# Shaping a nanobody against a YwpF-like protein

How can a binder grip a surface where greasy and charged side chains lie side by side? This site on a YwpF-like family protein from Bacillaceae is largely helical, mixing methionine, valine and tyrosine with glutamate, lysine and arginine. A binder must cover the nonpolar groups without leaving buried charges unpaired.

Target: MKTFKLVALQFADKHDKPQPVTLLDGLIINKEDGENHWVLEALLDKEYEVMFQRLMMNKETFKVYATISKKSNDPATLSAVVTHITTIGNRISVLMDGLLTERRTNMSEIVLADLIEKGLSGPQLLTQFRLHLQDKKTTRPSAQ

Starting nanobody: EVQLVESGGGLVQAGGSLRLSCVASGITLGDTINAWYRQPPGNERDWVATIYDDDTGAADSVKGRFTVSRDNAKNTLYLQMNSLEPEDTATYYCWDSKSQIWGQGTLVTVSS

Folding the sequences together gives this model.
């Protein structure tokens, strides 16, 4: 097993659009079982409990985008299921089993979807998207 | 520009009711998580209630008295507050998971 820091988390909503999660702390563990099985643990504030309880009780599989080790890394895509939720005061610890489906997710598509959700269109959308592409090239040496 | 604007706060007698509204602009509420928080004078923000799709949850201190709801057609989050107590005095904030922003807050004062 190899343990990594989970530094950012997003989930796909029912329209397959990424939604951010305010991640207070997190771990992701590669089981190294040859089956692409991972374990995720996320420390979240209480506002997230309703959603994750629903997912756990329904045994619902959902897509997550997990950024591992450094915030500049492209996220991995996993198919996740919630296995346990522990309540700690005004916080929760959410344990998930994940199946890795994509090691490097297309960040440009995620940003484009987010800009559309923020209400940008036409020239404004193109300008902000171009800024994202330029920043990605200039601010991201991959940590290898 | 994304904004969340709370309204409906004011002065109310203990045992009374208020309905808070939070109107979103620049973003469409819907498949998001929306929450109400409150900050009592001199204290940290406390979670009050959350809505996700058609599921809701509330803090034990307000369960049964406060009800969160959302009207997606009006792009508005609501908090119905009944049986108000002096301990409910706080500035109430709405929050949206998609935008990760807070509103400016609306003050609720419950007098004994």
């Amino acid at each position: 097993m190899k343990t990594f820091k989970l530094v950012a988390l997003q989930f796909a909503d029912k329209h397959d659009k990424p939604q951010p999660v305010t991640l207070l702390d997190g771990l992701i563990i590669n089981k190294e079982d040859g089956e692409n099985h991972w374990v995720l643990e996320a420390l979240l504030d209480k506002e997230y409990e309703v959603m994750f309880q629903r997912l756990m009780m329904n045994k619902e599989t959902f897509k997550v985008y997990a950024t591992i080790s450094k915030k500049s890394n492209d996220p991995a895509t996993l198919s996740a299921v919630v296995t346990h939720i522990t309540t700690i005061g005004n916080r929760i610890s959410v344990l998930m089993d994940g199946l890795l489906t994509e090691r490097r997710t297309n960040m440009s598509e995620i940003v484009l979807a987010d800009l559309i959700e923020k209400g940008l269109s036409g020239p404004q959308l193109l300008t902000q998207f171009r800024l994202h592409l330029q920043d990605k090239k200039t601010t991201r040496p991959s940590a290898q | 520009e994304v904004q969340l604007v709370e309204s409906g706060g004011g002065l109310v007698q203990a045992g009374g009711s208020l309905r808070l509204s939070c109107v979103a602009s620049g973003i469409t509420l819907g498949d998001t998580i929306n929450a109400w928080y409150r900050q009592p004078p001199g204290n940290e923000r406390d979670w009050v209630a959350t809505i996700y799709d058609d599921d809701t949850g509330a803090a034990d201190s307000v369960k049964g008295r406060f009800t969160v709801s959302r009207d997606n057609a009006k792009n508005t989050l609501y908090l119905q507050m009944n049986s108000l107590e002096p301990e409910d005095t706080a500035t109430y904030y709405c929050w949206d998971s998609k935008s990760q922003i807070w509103g400016q807050g609306t003050l609720v004062t419950v007098s004994s």

All structures and binding effects described here are computed predictions, not measurements. Numbering runs sequentially along each chain, without an antibody scheme. Mutations are always in the nanobody, and each mutant is compared with the template, the best design so far.

## 1. Asp55 to Asn, Ser97 to Ala

Asp55 in CDR2 forms a salt bridge with target Arg54, and Ser97 in CDR3 grazes target Pro20. What happens when one loses its charge and the other its hydroxyl?

Result: The mutant ranks far worse, with no reliable binding mode. Losing the charge pair may contribute, but neither mutation is tested alone.

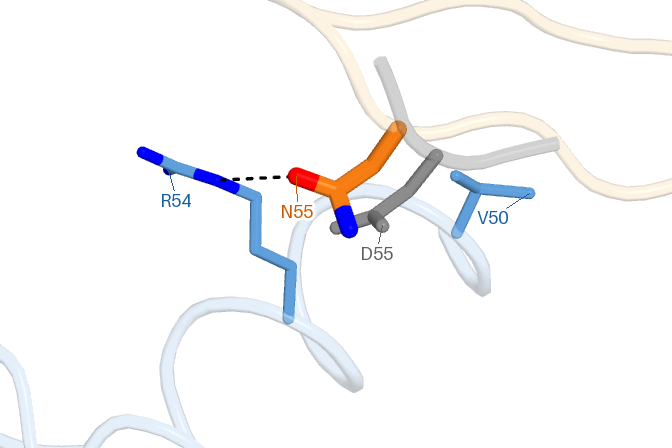
Asp55 to Asn beside target Val50 and Arg54, with the old side chain gray, the new one orange and target residues blue. In every panel, a dashed line is a polar contact in that particular model; the text counts only contacts that most of the models share.

## 2. Ile33 to Leu

Ile33 in CDR1 rests against target Tyr48 and Met51. How does its isomer fare?

Result: Far worse, and the nanobody cannot be placed with confidence. The two residues are similarly hydrophobic, so branching probably matters in these surroundings.

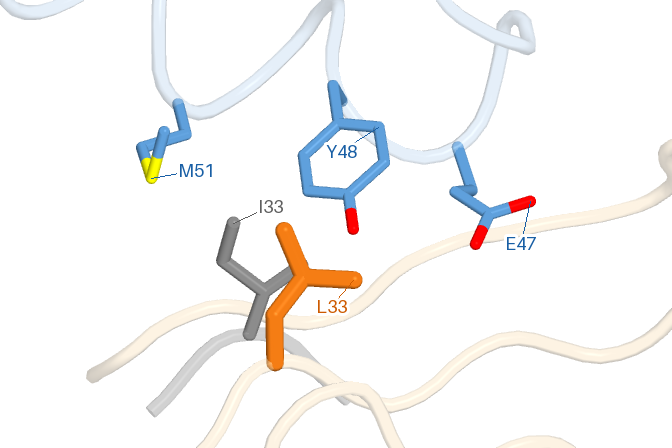
Ile33 to Leu with target Glu47, Tyr48 and Met51.

## 3. Lys98 to Phe, Ser99 to Ala

In CDR3, Lys98 brushes target Gln19 and Pro20, while Ser99 has no steady partner. What does a less polar loop do?

Result: It ranks better and becomes the template. Phe98 lies against target Leu115, Lys118 and His132, and the backbones of residues 98 and 99 hydrogen-bond to target His132 and Gln128, respectively. Binder Val2 and Gln100 gain packing, while Asp31 loses its hydrogen bond to target His15. Burying the ring plausibly helps, though credit belongs to the pair.

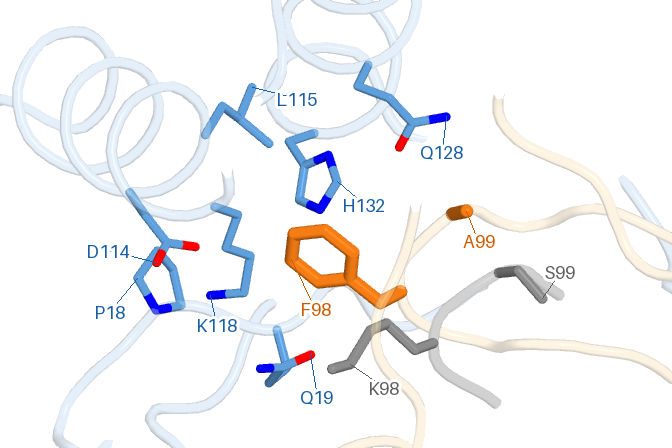
Lys98 to Phe and Ser99 to Ala near target Gln19, Leu115, Lys118, Gln128 and His132.

## 4. Gln100 to Lys

Gln100 in CDR3 hydrogen-bonds to target Thr22 and leans on target Leu131. What follows from a positive charge here?

Result: The ranking is far worse. Lys100 only skims target Thr138 and Thr139, and the backbone hydrogen bonds of residues 98 and 99 disappear, although binder Ile33 gains target Phe11. Glutamine's neutral amide may help position the loop.

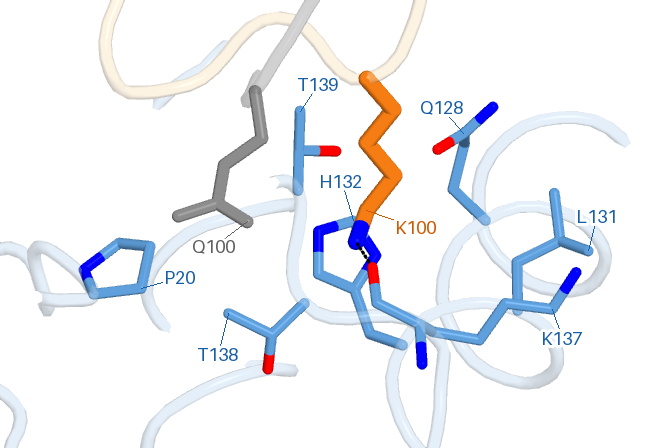
Gln100 to Lys among target Pro20, Leu131, Thr138 and Thr139.

## 5. Thr50 to Asn, Tyr52 to Val

In CDR2, Thr50 hydrogen-bonds to the backbone of target Glu47 and nestles against that residue and target Val50. Tyr52 covers target Met51. How do an amide and a small branched side chain compare?

Result: They rank far worse, leaving the placement uncertain. Either a disturbed hydrogen bond or reduced coverage of Met51 could be responsible.

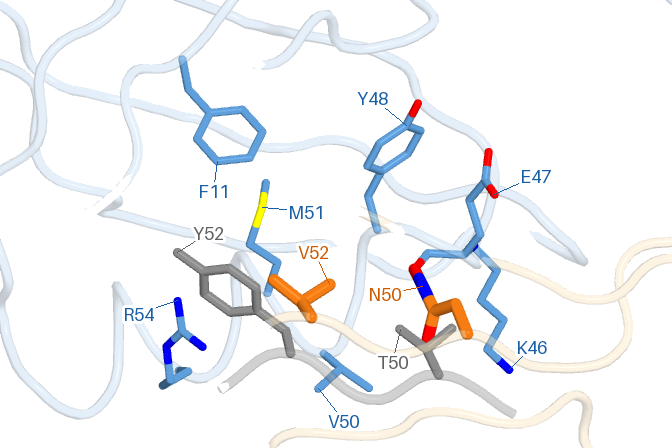
Thr50 to Asn and Tyr52 to Val near target Glu47, Val50 and Met51.

## 6. Gly26 to Leu, Ala35 to Leu, Tyr52 to Leu, Asp55 to Asn

Gly26 and Ala35 in CDR1 lightly touch target Leu120 and Glu47, respectively. Tyr52 meets target Met51, and Asp55 pairs with target Arg54. What do the leucines and amide bring?

Result: This mutant ranks far worse. Leu26 reaches target Gln124, Leu35 meets Glu47, and Leu52 touches Met51 and Arg54. Asn55 stays against Arg54 without the salt bridge. Binder Ile33 also loses target Tyr48, and Thr50 loses its packing with Glu47. New contacts, including salt bridges elsewhere, apparently fail to compensate.

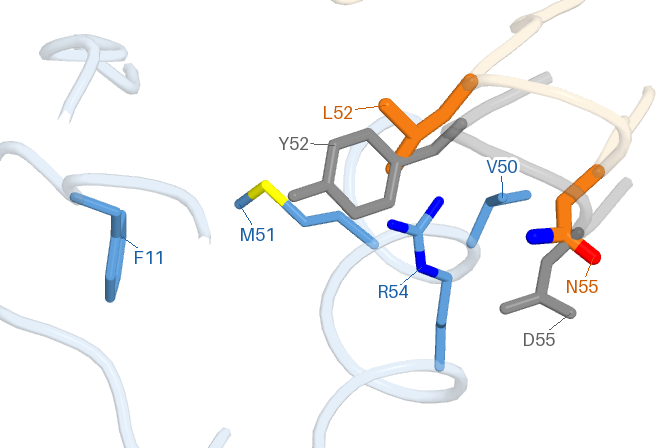
Tyr52 to Leu and Asp55 to Asn with target Phe11, Val50, Met51 and Arg54.

## 7. Thr50 to Arg, Trp95 to Asn

Thr50 and CDR3's Trp95 both press against target Glu47. What happens with a positive charge and a small amide beside this acid?

Result: No dependable complex emerges, and the mutant ranks far worse. Arginine may be too long for threonine's place, and asparagine lacks tryptophan's broad surface.

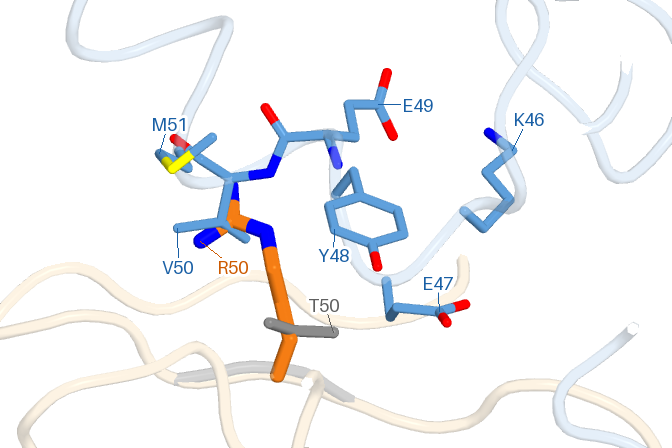
Thr50 to Arg near target Glu47 and Val50, with the mutant laid onto the template's pose.

## 8. Thr56 to Glu, Gly57 to Ser

Both CDR2 residues sit at the fringe of target Val50. What is the effect of more polar replacements?

Result: The mutant ranks worse. Ser57 settles against Val50, Glu56 remains marginal, and the binder's framework picks up contacts with the target's C-terminal tail. These contacts do not explain the decline.

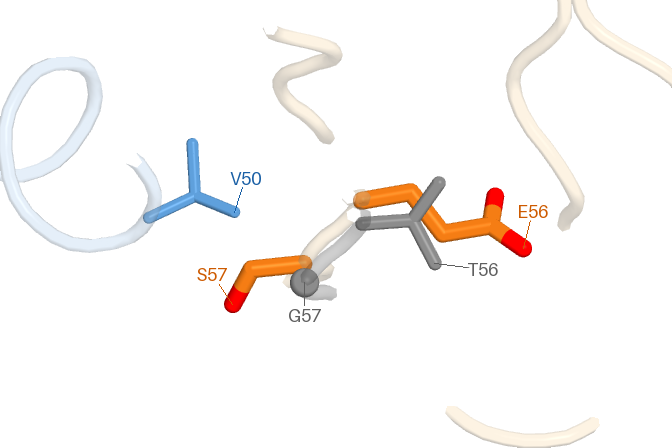
Thr56 to Glu and Gly57 to Ser beside target Val50.

## 9. Asp31 to Glu, Ser97 to Ile, Phe98 to Leu, Gln100 to Ala

Asp31 in CDR1 forms a salt bridge with target Lys14, and Ser97 grazes target Pro20. Phe98 contacts target Leu115, Lys118 and His132, while Gln100 engages target Thr22 and Leu131. How does a longer acid with a more aliphatic CDR3 rank?

Result: Far worse, with no trustworthy pose. Removing the ring and the amide may undo CDR3's hold, but the individual effects are unknown.

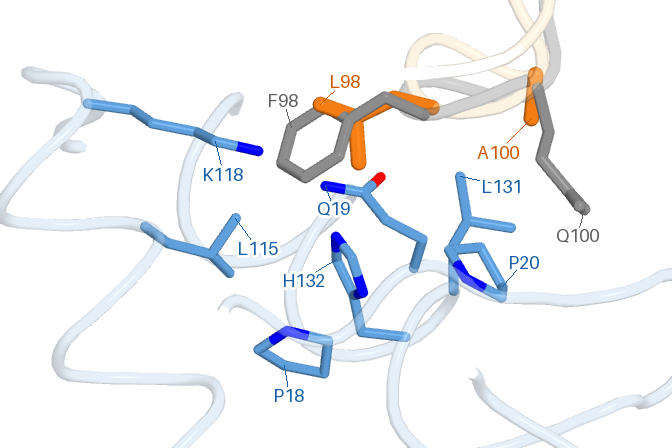
Phe98 to Leu and Gln100 to Ala near target Pro20, Leu115, Lys118, Leu131 and His132.

## 10. Asp31 to Asn, Thr32 to Trp, Tyr52 to Asp, Gly57 to Asn

Asp31 pairs with target Lys14, and its neighbor Thr32 has no regular contact. Tyr52 covers target Met51, and Gly57 skims target Val50. What comes of moving charge and bulk between these loops?

Result: The mutant ranks far worse and its position is unresolved. Giving up a salt bridge and putting a carboxylate by methionine are both plausible costs.

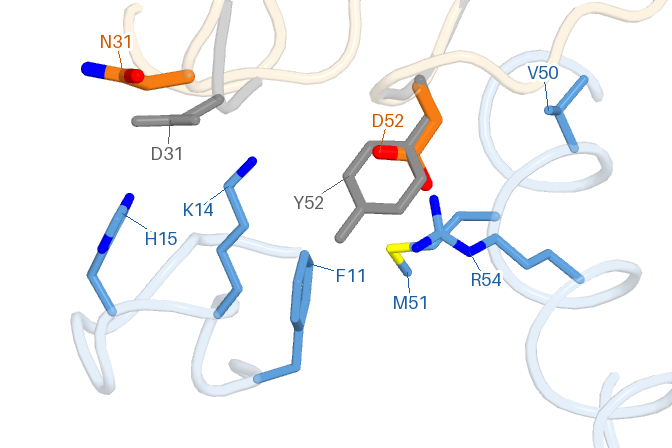
Asp31 to Asn and Tyr52 to Asp near target Lys14 and Met51, with the mutant overlaid on the template's pose.

## 11. Asp31 to Pro, Thr32 to Val, Thr50 to Gln, Tyr52 to His

Asp31, Thr50 and Tyr52 engage target Lys14, Glu47 and Met51, respectively, while Thr32 has no steady partner. How does this combination fare?

Result: It ranks far worse, without a credible docking arrangement. Proline cannot form the salt bridge, and glutamine and histidine may fit the helix poorly, but the causes cannot be separated.

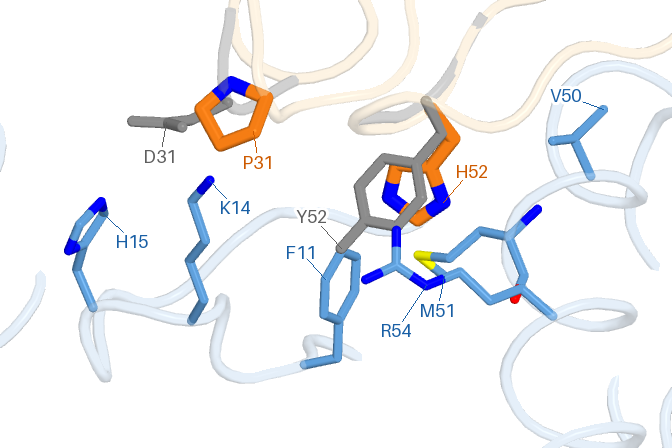
Asp31 to Pro and Tyr52 to His near target Lys14 and Met51, with the mutant superposed on the template's pose.

## 12. Tyr52 to Trp

Tyr52 lies against target Met51. What does a larger ring system do?

Result: The mutant ranks better and is the new template. Trp52 spans target Met51 and Arg54, and binder Asp31 regains its hydrogen bond to target His15. Leucine reached the same pair in mutant 6, so any advantage may lie in the indole's broad, flat face.

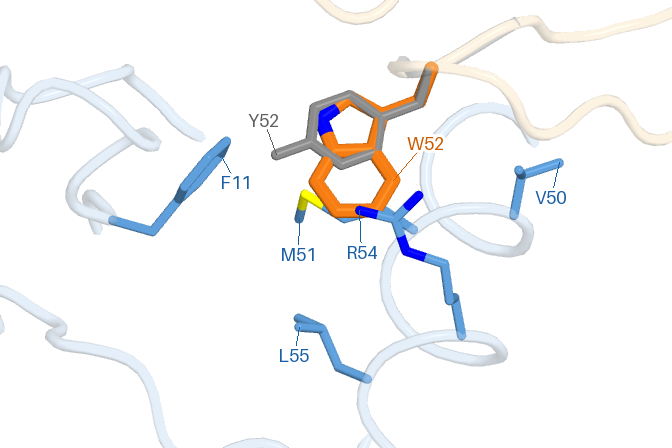
Tyr52 to Trp with target Phe11, Val50, Met51, Arg54 and Leu55.

## 13. Ile33 to Lys

Ile33 touches target Tyr48 and Met51, near target Glu47. How does a flexible cation rank here?

Result: Far worse, and no convincing binding mode is found. Lysine probably matches this nonpolar patch poorly in both shape and charge, despite the nearby acid.

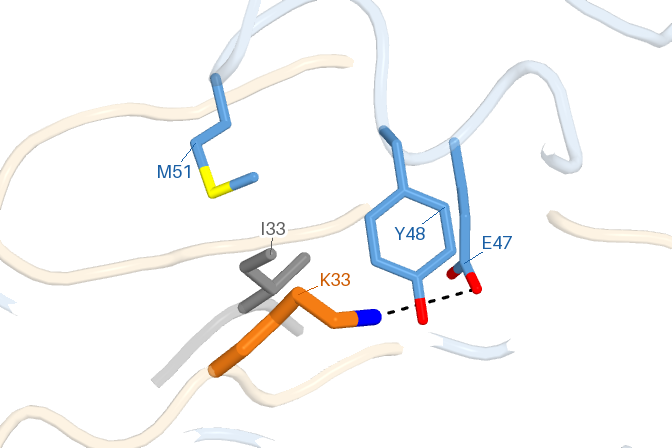
Ile33 to Lys beside target Glu47, Tyr48 and Met51.

## 14. Ile33 to Leu, Asn34 to Leu, Gly57 to Met, Ser97 to Ile

Ile33 contacts target Tyr48 and Met51, and Asn34 has no steady partner. Gly57 skims target Val50, and Ser97 brushes target Pro20 and Tyr48. What happens when all four positions take new hydrophobic side chains?

Result: The mutant ranks better and becomes the template, with a shifted pose. Leu33 keeps Tyr48 and Met51, while Leu34 still lacks a target partner. Met57 lies along target Glu49 and Val50, and Ile97 meets target Glu47 and Tyr48. Binder Trp52 extends to target Phe11 and Leu55, and Trp95 trades packing for a hydrogen bond with Glu47.

Broader nonpolar coverage is a likely reason, though no single mutation can be credited. Leu33 ranked far worse alone in mutant 2, so its fit seems to depend on its neighbors and the pose.

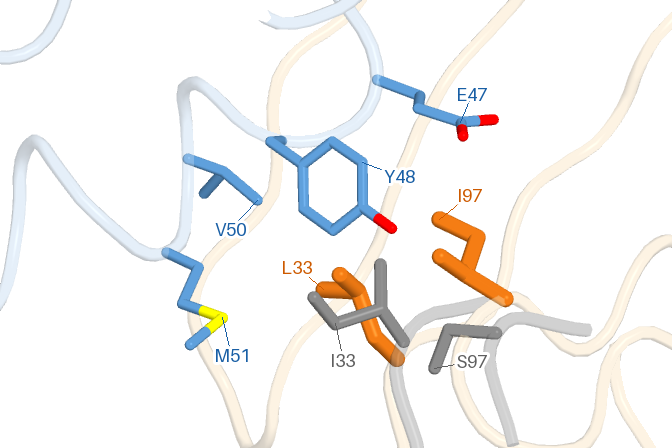
Ile33 to Leu and Ser97 to Ile with target Glu47, Tyr48, Val50 and Met51.

## 15. Leu33 to Phe, Trp52 to Gln, Thr56 to Met, Ile97 to Val

Leu33, Trp52 and Ile97 together cover target Phe11, Glu47, Tyr48, Met51, Arg54 and Leu55, while Thr56 grazes target Val50. What follows from redistributing their bulk?

Result: The ranking is far worse and the pose unreliable. Losing the indole is a plausible cause, as is crowding by Phe33.

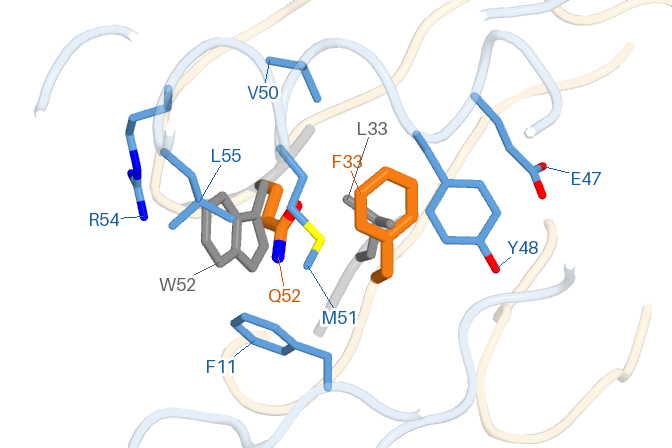
Leu33 to Phe and Trp52 to Gln near target Tyr48, Met51 and Arg54, with the mutant laid onto the template's pose.

## 16. Thr50 to Arg, Trp52 to Phe

Thr50 hydrogen-bonds to target Glu47's backbone, and Trp52 covers target Phe11, Met51, Arg54 and Leu55. How do a long cation and a smaller ring compare?

Result: They rank far worse, with no well-defined placement. Arg50 also appears in mutant 7, which makes it a suspect, but phenylalanine's smaller surface could matter too.

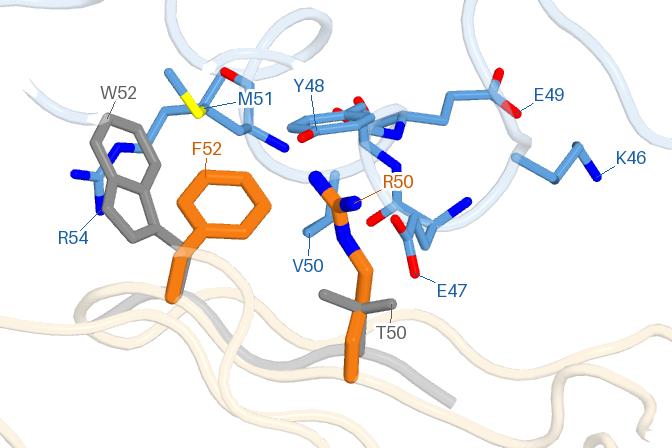
Thr50 to Arg and Trp52 to Phe near target Glu47, Met51 and Arg54, with the mutant overlaid on the template's pose.

## What this target wants

Mutant 14 is the best design overall. It ranks far better than the start and has a confidently predicted interface, carrying Leu33, Leu34, Trp52, Met57, Ile97, Phe98 and Ala99.

Final nanobody: EVQLVESGGGLVQAGGSLRLSCVASGITLGDTLLAWYRQPPGNERDWVATIWDDDTMAADSVKGRFTVSRDNAKNTLYLQMNSLEPEDTATYYCWDIFAQIWGQGTLVTVSS

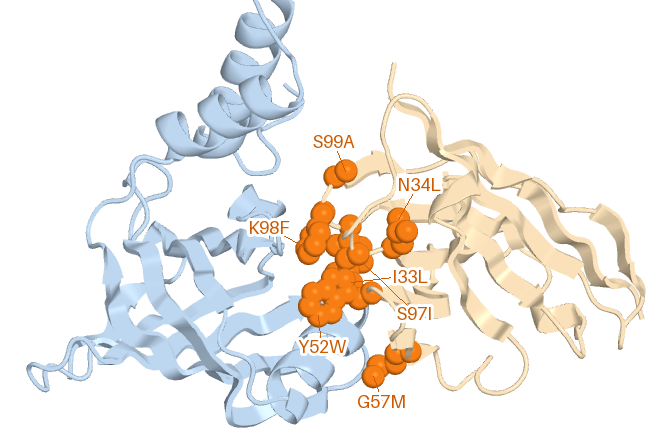
The final complex, with the target pale blue, the nanobody pale orange and side chains that differ from the start as orange spheres.

The predictions favor nonpolar coverage of the target helix around Tyr48, Val50 and Met51. The binder supplies it with a broad aromatic at 52, well-fitted aliphatic side chains at 33 and 97, and methionine at 57. Phe98 also contributes, though in the final pose it lies against target Phe11, Gln19 and Met51 instead of its earlier partners.

The favored design also satisfies the site's polar groups. Binder Tyr37, Thr50 and Trp95 hydrogen-bond to target Glu47, while Trp47 rests against it and target Lys46. Binder Asp53 and Asp55 pair with target Arg54, and Asp31 with target Lys14.

The predictions argue against lysine at binder position 33 or 100. Replacing Thr50, neutralizing Asp55 or shrinking residue 52 also looks unfavorable, though these changes appear only in combinations. Even a conservative swap needs to be judged together with its neighbors.